# Fitting a Helical Minibinder to Elongation Factor P

How does a pair of helices hold a surface where exposed leucines lie among arginines, serines and glycine-rich loops? Nonpolar groups favor burial, while polar groups need partners to make up for the water they lose. That was the problem posed by this site on elongation factor P from Erythrobacteraceae.

The target sequence, possibly one domain of the protein, was: MRSAPALAAAVVASASLAYAPLHAAPGGSLGTLPRGDYVCGVPGYAGGKAWIERDEANFRIVNGSSYRTPEGRGTYLLAGDNVRFTRGPMKGRTFLRETMNRLREIGNDGELGRMRCSRRVNSR

The starting minibinder, 67 residues long, was: SPFDGIRLNRRERREIRRIIRRLERIIYRWYRRWLAAQGTPGGEEVERTFMRLLELYNFLYELLRYG

Backbone model:
Amino acid sequence: MRSAPALAAAVVASASLAYAPLHAAPGGSLGTLPRGDYVCGVPGYAGGKAWIERDEANFRIVNGSSYRTPEGRGTYLLAGDNVRFTRGPMKGRTFLRETMNRLREIGNDGELGRMRCSRRVNSR
Amino acid sequence: SPFDGIRLNRRERREIRRIIRRLERIIYRWYRRWLAAQGTPGGEEVERTFMRLLELYNFLYELLRYG
């Protein structure tokens, strides 16, 4: 069915919400992270391993503002270069996007943390 | 799949993408409200509206991907 009533209802409801603040709002809009698996870790200390994996913080960007981990699903927001996880196992974590594929943890004090997450790229 | 039997044409895809872009601006304003309302009375209602908007947003993305 190409134009199901449920589809039409969803579109109408969305349009109604969109009309309420029709004037341009300052401050920009959301974006989305590239889909894929993000692998996280911290730099090692001098004299030790260069990279220490933090697999418990790994996540997958699925579609739109959705993500998954082995513990469950959730949502995130990308506003400018700020990433904030808003629901699910990663809720409350924040990151600064440094490149299209790299994020750096923002700690609870608002300062950059040690953890970095990188989007896994396809090999060969 | 909630999208079994749904196939979108080009016009329908363009309209959904337009709604998504507008919704991104609305959700950004609600995101700011949600941040300011954390830990305050009435913050639960703000969070409910904000999360409902995110659910709609993600539904529309799923529709584009699988519809």

Every structure and every shift in binding described here came from computation, and none was checked by experiment.

In the starting model, the binder's first helix lay against target Leu30 and its neighbors, while the second ran from target Leu77 and Arg87 to the loop around Asn63. Each step made one or two replacements in the best binder so far, which we will call the reference.

## 1. I16V/E55D

The first pair, I16V/E55D, outperformed the starting design in silico and became the reference. Binder position 16, in the first helix, had no lasting target contact before or after. In the second helix, the shorter Asp55 kept the salt bridge to target Arg87. Elsewhere, binder Tyr31 gained a hydrogen bond to target Arg84, and binder Arg65 lost one to the backbone of target Val62. Neither replacement could be credited alone.

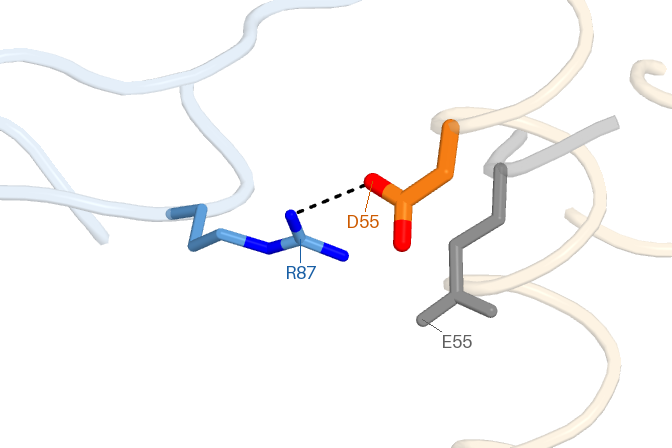
E55D beside target Arg87, with the old side chain gray, the new one orange and the target residue blue. These views use one predicted model apiece and draw its polar contacts as dashes; only those that persist from model to model count as bonds in the text.

## 2. N58L/F59D

N58L/F59D was predicted to be severely damaging and was discarded. In the second helix, Asn58 had hydrogen-bonded to target Ser65 and Ser66, while binder Phe59 had no regular partner. The variant could not be placed reliably. Leucine's side chain cannot form those bonds, which offered one explanation, although the new charge next door may also have mattered.

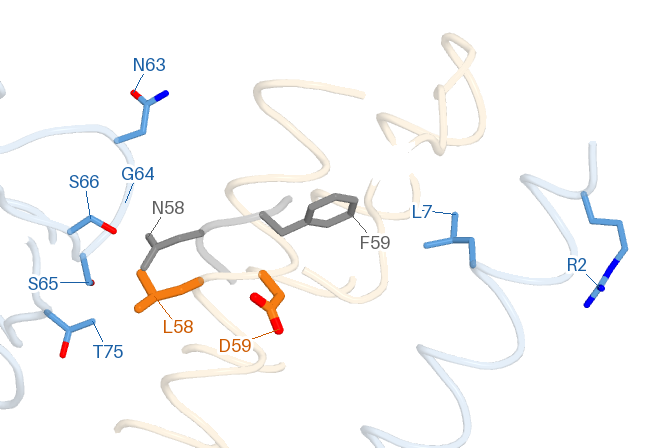
N58L/F59D with target Arg2, Leu7, Asn63, Gly64, Ser65, Ser66 and Thr75.

## 3. E24I

With E24I, predicted affinity was far lower, so the reference stood. Glu24, in the first helix, had rested against target Leu30. You might have expected isoleucine to suit a leucine neighbor, but the model found no convincing arrangement for the complex. Perhaps the branched side chain fitted poorly; the contacts did not settle it.

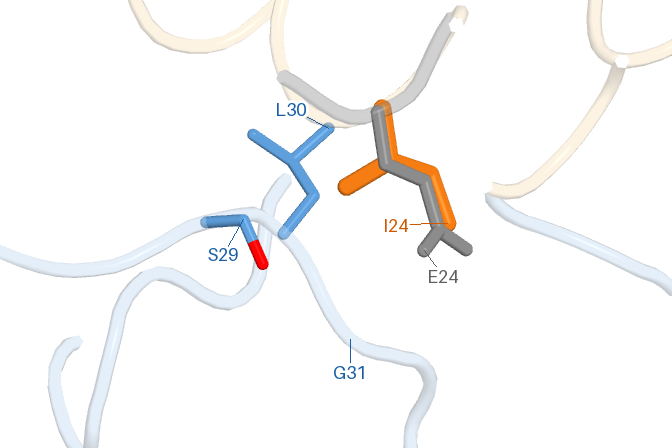
E24I, laid onto the earlier design's pose, with target Ser29, Leu30 and Gly31.

## 4. D55N

D55N underperformed in silico and was dropped. The salt bridge to target Arg87 became a hydrogen bond, and new packing of binder Leu54 on target Leu77 and binder Leu56 on target Ala13 did not compensate. Since aspartate and asparagine are nearly the same size, the lost charge was the likely cause.

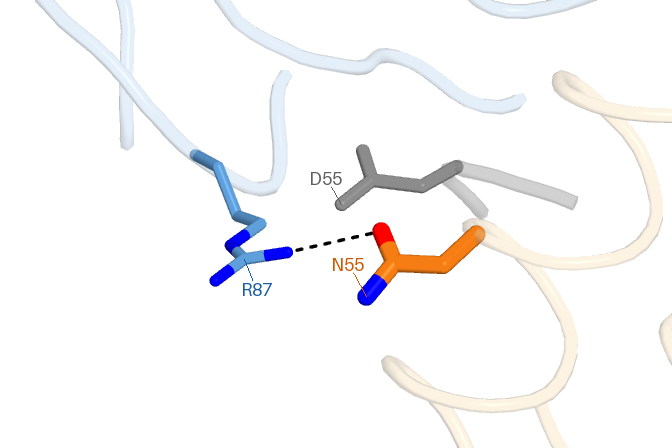
D55N beside target Arg87.

## 5. R65A

R65A was predicted to be neutral, leaving the reference in place. Arg65, near the end of the second helix, had sat close to another positive charge, target Arg35. Alanine removed that pairing and only grazed target Asn63. Relieving the repulsion was apparently not enough for a gain.

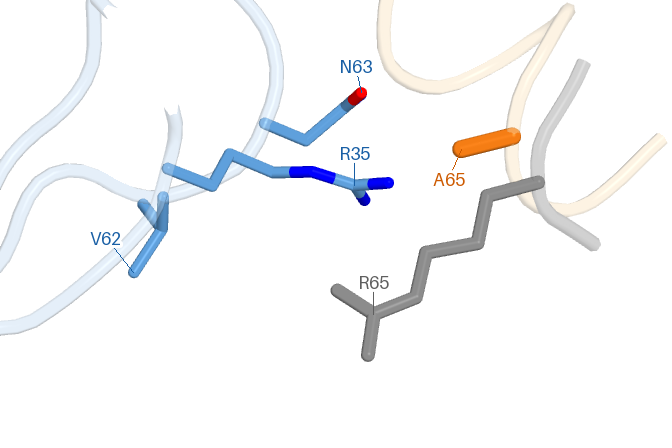
R65A with target Arg35, Val62 and Asn63.

## 6. L23F/Y31W

L23F/Y31W, enlarging two side chains in the first helix, was inferior by the score and was not kept. Binder Leu23 had just brushed target Ser14, whereas binder Tyr31 had lain against target Leu77 and Arg84, hydrogen-bonding to the latter. The variant's placement was uncertain, so crowding by either new ring remained a guess.

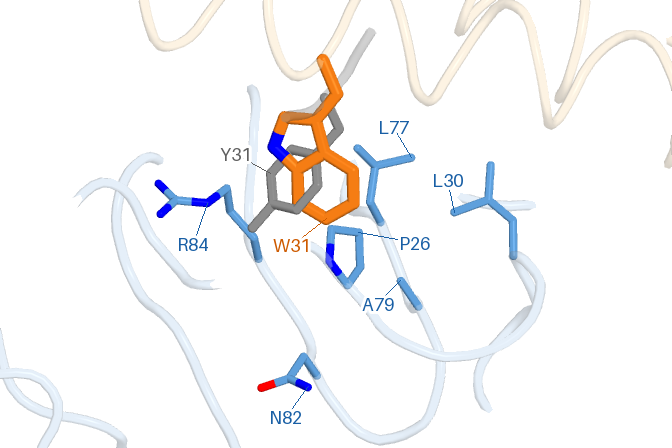
Y31W with target Pro26, Leu30, Leu77, Ala79, Asn82 and Arg84.

## 7. Y61S

Y61S was predicted to be strongly deleterious and was set aside. Tyr61, in the second helix, had covered target Gly64 and made a backbone hydrogen bond to target Asn63. No dependable pose emerged with serine. Glycine leaves the backbone open for a flat ring to lie on, and serine was probably too small to take over.

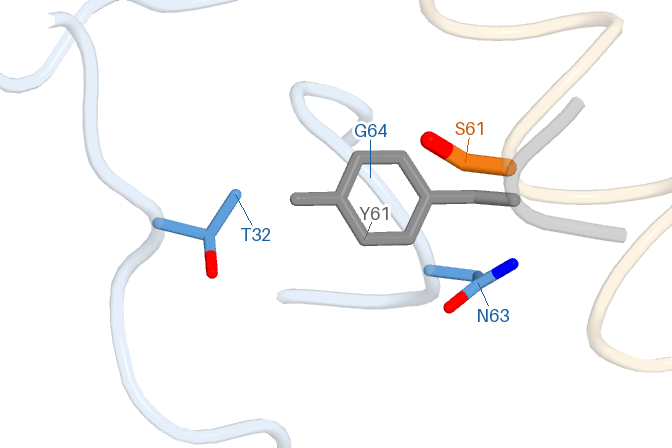
Y61S with target Thr32, Asn63 and Gly64.

## 8. L35I

L35I was predicted to be tolerated, without displacing the reference. Both isomers reached from the first helix to target Arg84. Binder Ile19, Glu24 and Tyr31 gained contacts, while Tyr31 lost its hold on target Arg84 and binder Asn58 its bond to target Ser66. These changes may have cancelled out.

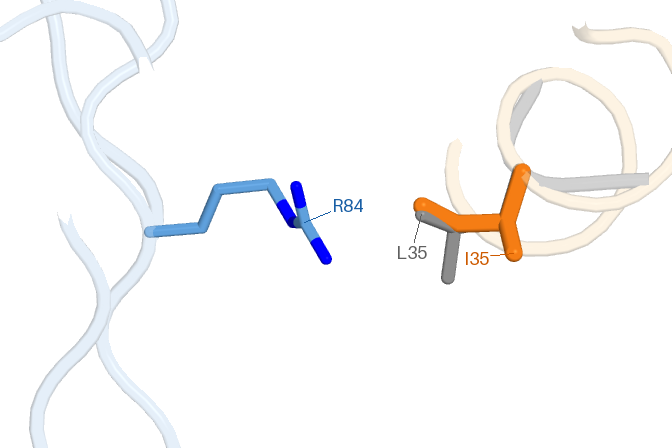
L35I beside target Arg84, with the old binder laid onto the new pose.

## 9. L35Y

L35Y left predicted affinity about the same, and leucine stayed. Tyrosine made only glancing contact with target Arg84, the binder shifted, and its Arg65 settled against target Asn63. Binder position 35 thus seemed indifferent among the side chains tried.

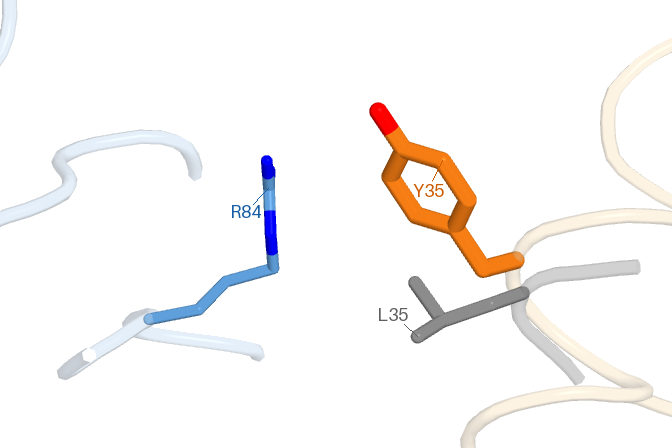
L35Y beside target Arg84.

## 10. R65N

R65N was predicted to be damaging and went no further. Like alanine, asparagine removed the positive charge near target Arg35, but this time the complex could not be modelled with confidence. Asparagine suits a helix less well than alanine, which may have explained the difference.

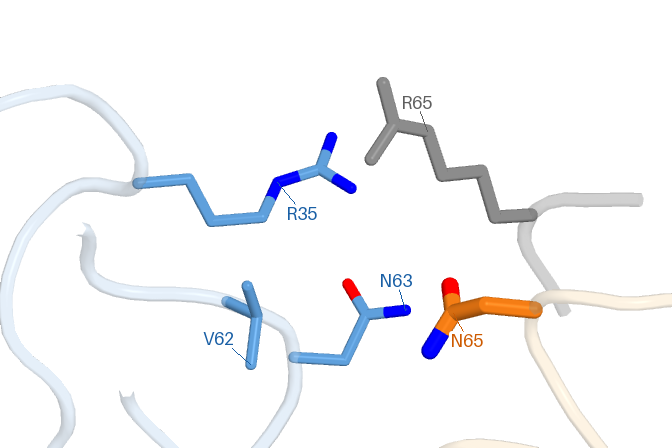
R65N with target Arg35, Val62 and Asn63.

## 11. E47D

E47D roughly matched the reference in silico and was not adopted. Glu47, in the second helix, had scarcely reached target Lys91, and the shorter aspartate had no persistent contact. There had probably been little to lose.

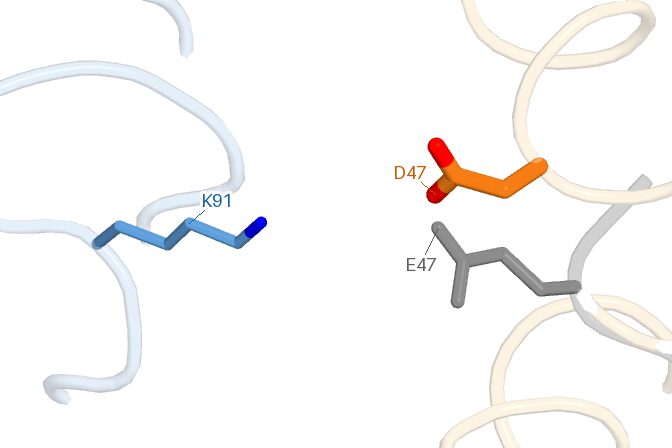
E47D beside target Lys91.

## 12. Y61F

Y61F was predicted to be beneficial and became the reference. Phenylalanine preserved the packing on target Gly64 and the backbone hydrogen bond to target Asn63, and added contact with target Thr32. Taken with the serine result, this suggested that the ring was the useful part of tyrosine, and that it fitted better without the hydroxyl.

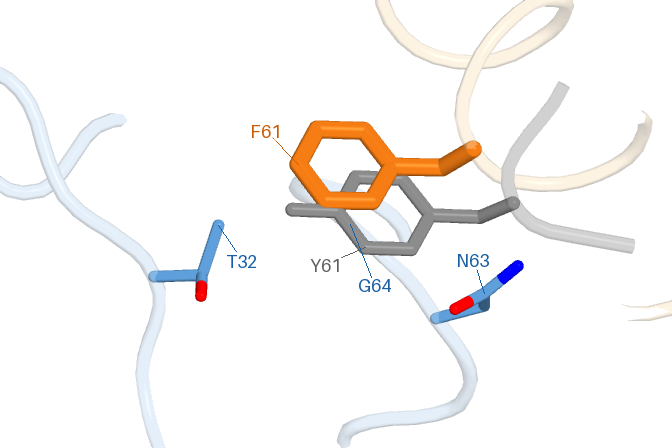
Y61F with target Thr32, Asn63 and Gly64.

## 13. L54T/E62L

L54T/E62L, both in the second helix, was far inferior by the score and was rejected. Binder Leu54 had pressed against target Leu77, whereas threonine held no stable contact. Binder position 62 traded its hydrogen bond to target Asn63 for packing, and binder Tyr31 lost its bond to target Arg84. Breaking the leucine pair was a plausible cause, but the replacements were not separated.

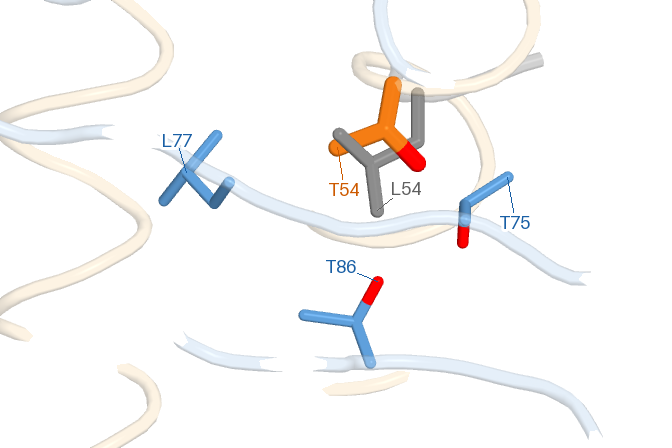
L54T with target Thr75, Leu77 and Thr86.

## 14. R22F

R22F was predicted to be neutral, and the reference was unchanged. Although the pose moved, neither side chain at this first-helix position engaged the target consistently. The added ring apparently found nothing useful to bury.

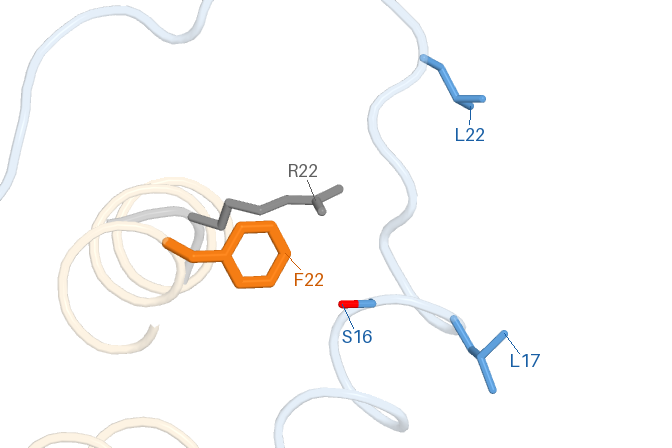
R22F with target Ser16, Leu17 and Leu22.

## 15. D55N

D55N, now tried in the binder carrying Phe61, underperformed by a wide margin in silico, so aspartate stayed. Again the salt bridge to target Arg87 gave way to a hydrogen bond. Binder Glu24, Tyr28 and Asn58 gained contacts, but Phe61 lost target Thr32. Both backgrounds therefore pointed to a preference for negative charge here.

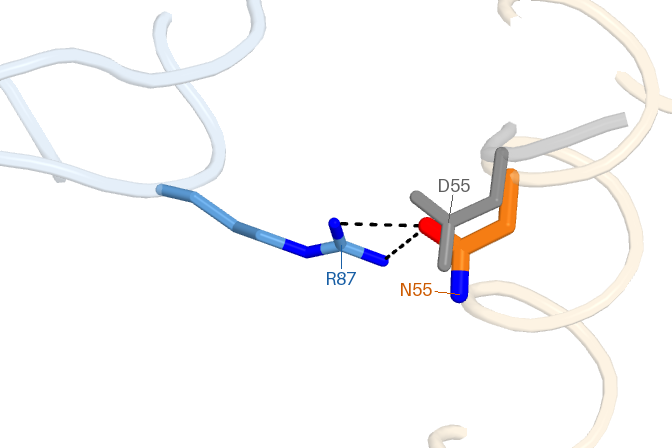
D55N beside target Arg87.

## 16. F50L

F50L raised predicted affinity and was carried forward. In the second helix, leucine kept the contact with target Leu77 but gave up target Thr86. Meanwhile, binder Glu24 gained a backbone-to-backbone hydrogen bond with target Leu30, and binder Tyr28 and Tyr31 met target Ser29 and Ala79, respectively. Some first-helix packing on target Arg84 and Thr86 was lost. The smaller side chain may have let that helix seat more favorably.

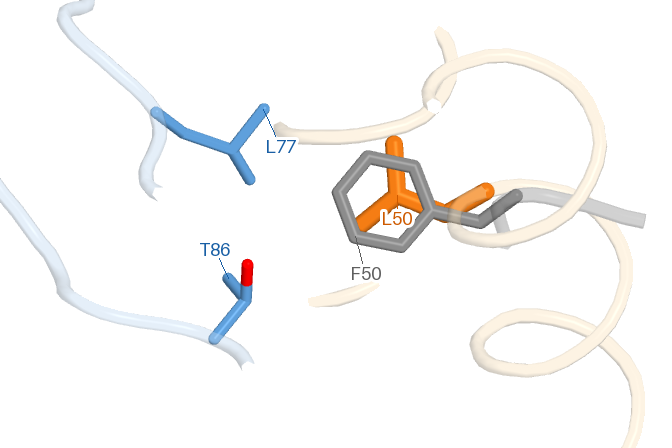
F50L with target Leu77 and Thr86.

## 17. P2I/R65E

P2I/R65E was predicted to be advantageous and became the reference. Binder position 2, in a loop, had no settled target contact in either form. Binder Glu65, however, turned the like-charge encounter with target Arg35 into a salt bridge. Since neither alanine nor asparagine had helped there, the new attraction was a reasonable explanation, though a contribution from P2I could not be excluded.

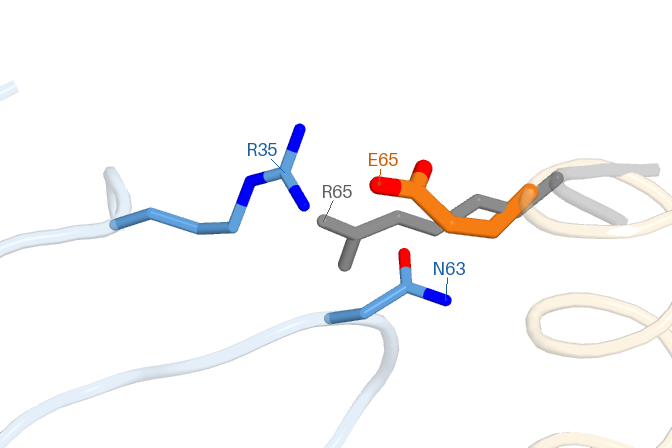
R65E with target Arg35 and Asn63.

## 18. L8F/Y31F

For L8F/Y31F, predicted affinity was lower, and neither replacement was kept. Binder loop position 8 lost a faint contact with target Arg2, and binder Ile6 left target Ser3. Binder Phe31 still lay against target Leu77 and Ala79 but lacked tyrosine's hydrogen bond to target Asn82. This hydroxyl may have been useful, although the loop change could also have been responsible.

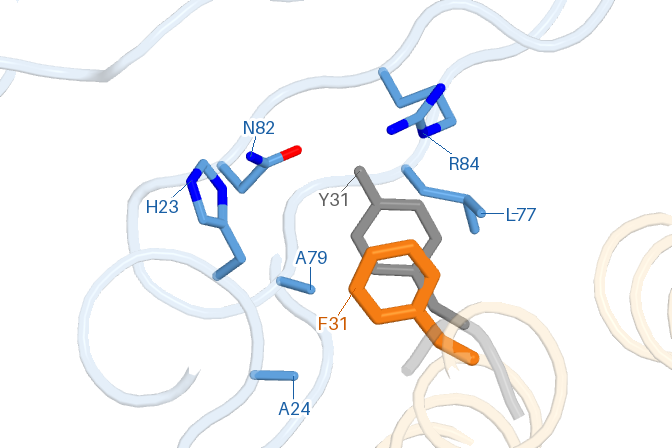
Y31F with target His23, Ala24, Leu77, Ala79, Asn82 and Arg84.

## 19. E62N

E62N was predicted to be tolerated, with no gain over the reference. Asparagine maintained the hydrogen bond from the second helix to target Asn63, although binder Ile6 lost contact with target Ser3. A neutral polar group seemed sufficient here.

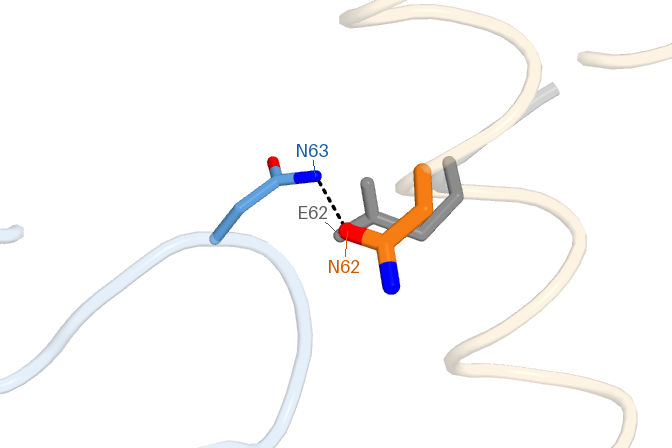
E62N beside target Asn63.

## What this target wanted from a binder

The best design came from step 17. It carried P2I/I16V/F50L/E55D/Y61F/R65E, far outperformed the start in silico and had a confidently predicted interface.

Its sequence was: SIFDGIRLNRRERREVRRIIRRLERIIYRWYRRWLAAQGTPGGEEVERTLMRLLDLYNFLFELLEYG

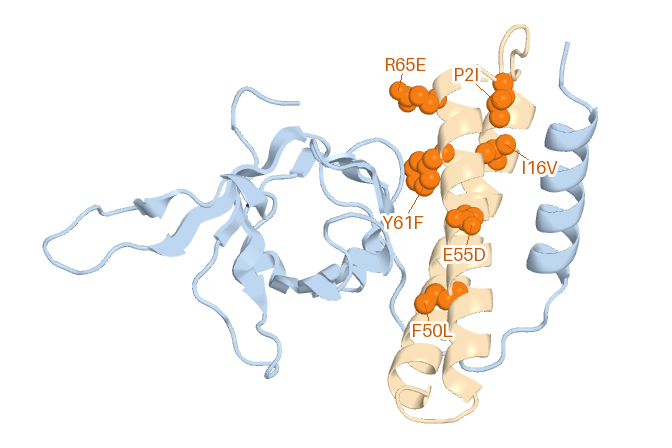
The whole final complex, with the target pale blue, the binder pale orange and side chains that differ from the start as orange spheres.

The predictions favored a nonpolar center, with binder Tyr31, Leu50 and Leu54 gathered around target Leu77, and binder Glu24, Ile27 and Tyr57 against target Leu30. Over target Gly64, they preferred a ring at binder position 61, with phenylalanine ahead of tyrosine.

Around that center, they favored matched polar partners: binder Asn58 for target Ser65 and Ser66, binder Tyr31 for target Asn82, and a hydrogen-bonding side chain at binder position 62 for target Asn63. The preferred designs also had acids at binder position 65, opposite target Arg35, and at position 55, although the earlier salt bridge from Asp55 to target Arg87 was not among the final model's contacts.

The predictions argued against neutralizing binder Asp55, shrinking position 61 to serine, or placing isoleucine at 24 or asparagine at 65. Replacing binder Tyr31, Leu54 or Asn58 also looked risky, though that evidence came only from paired replacements. Binder positions 22, 35 and 47 accepted the replacements tried, with no predicted benefit.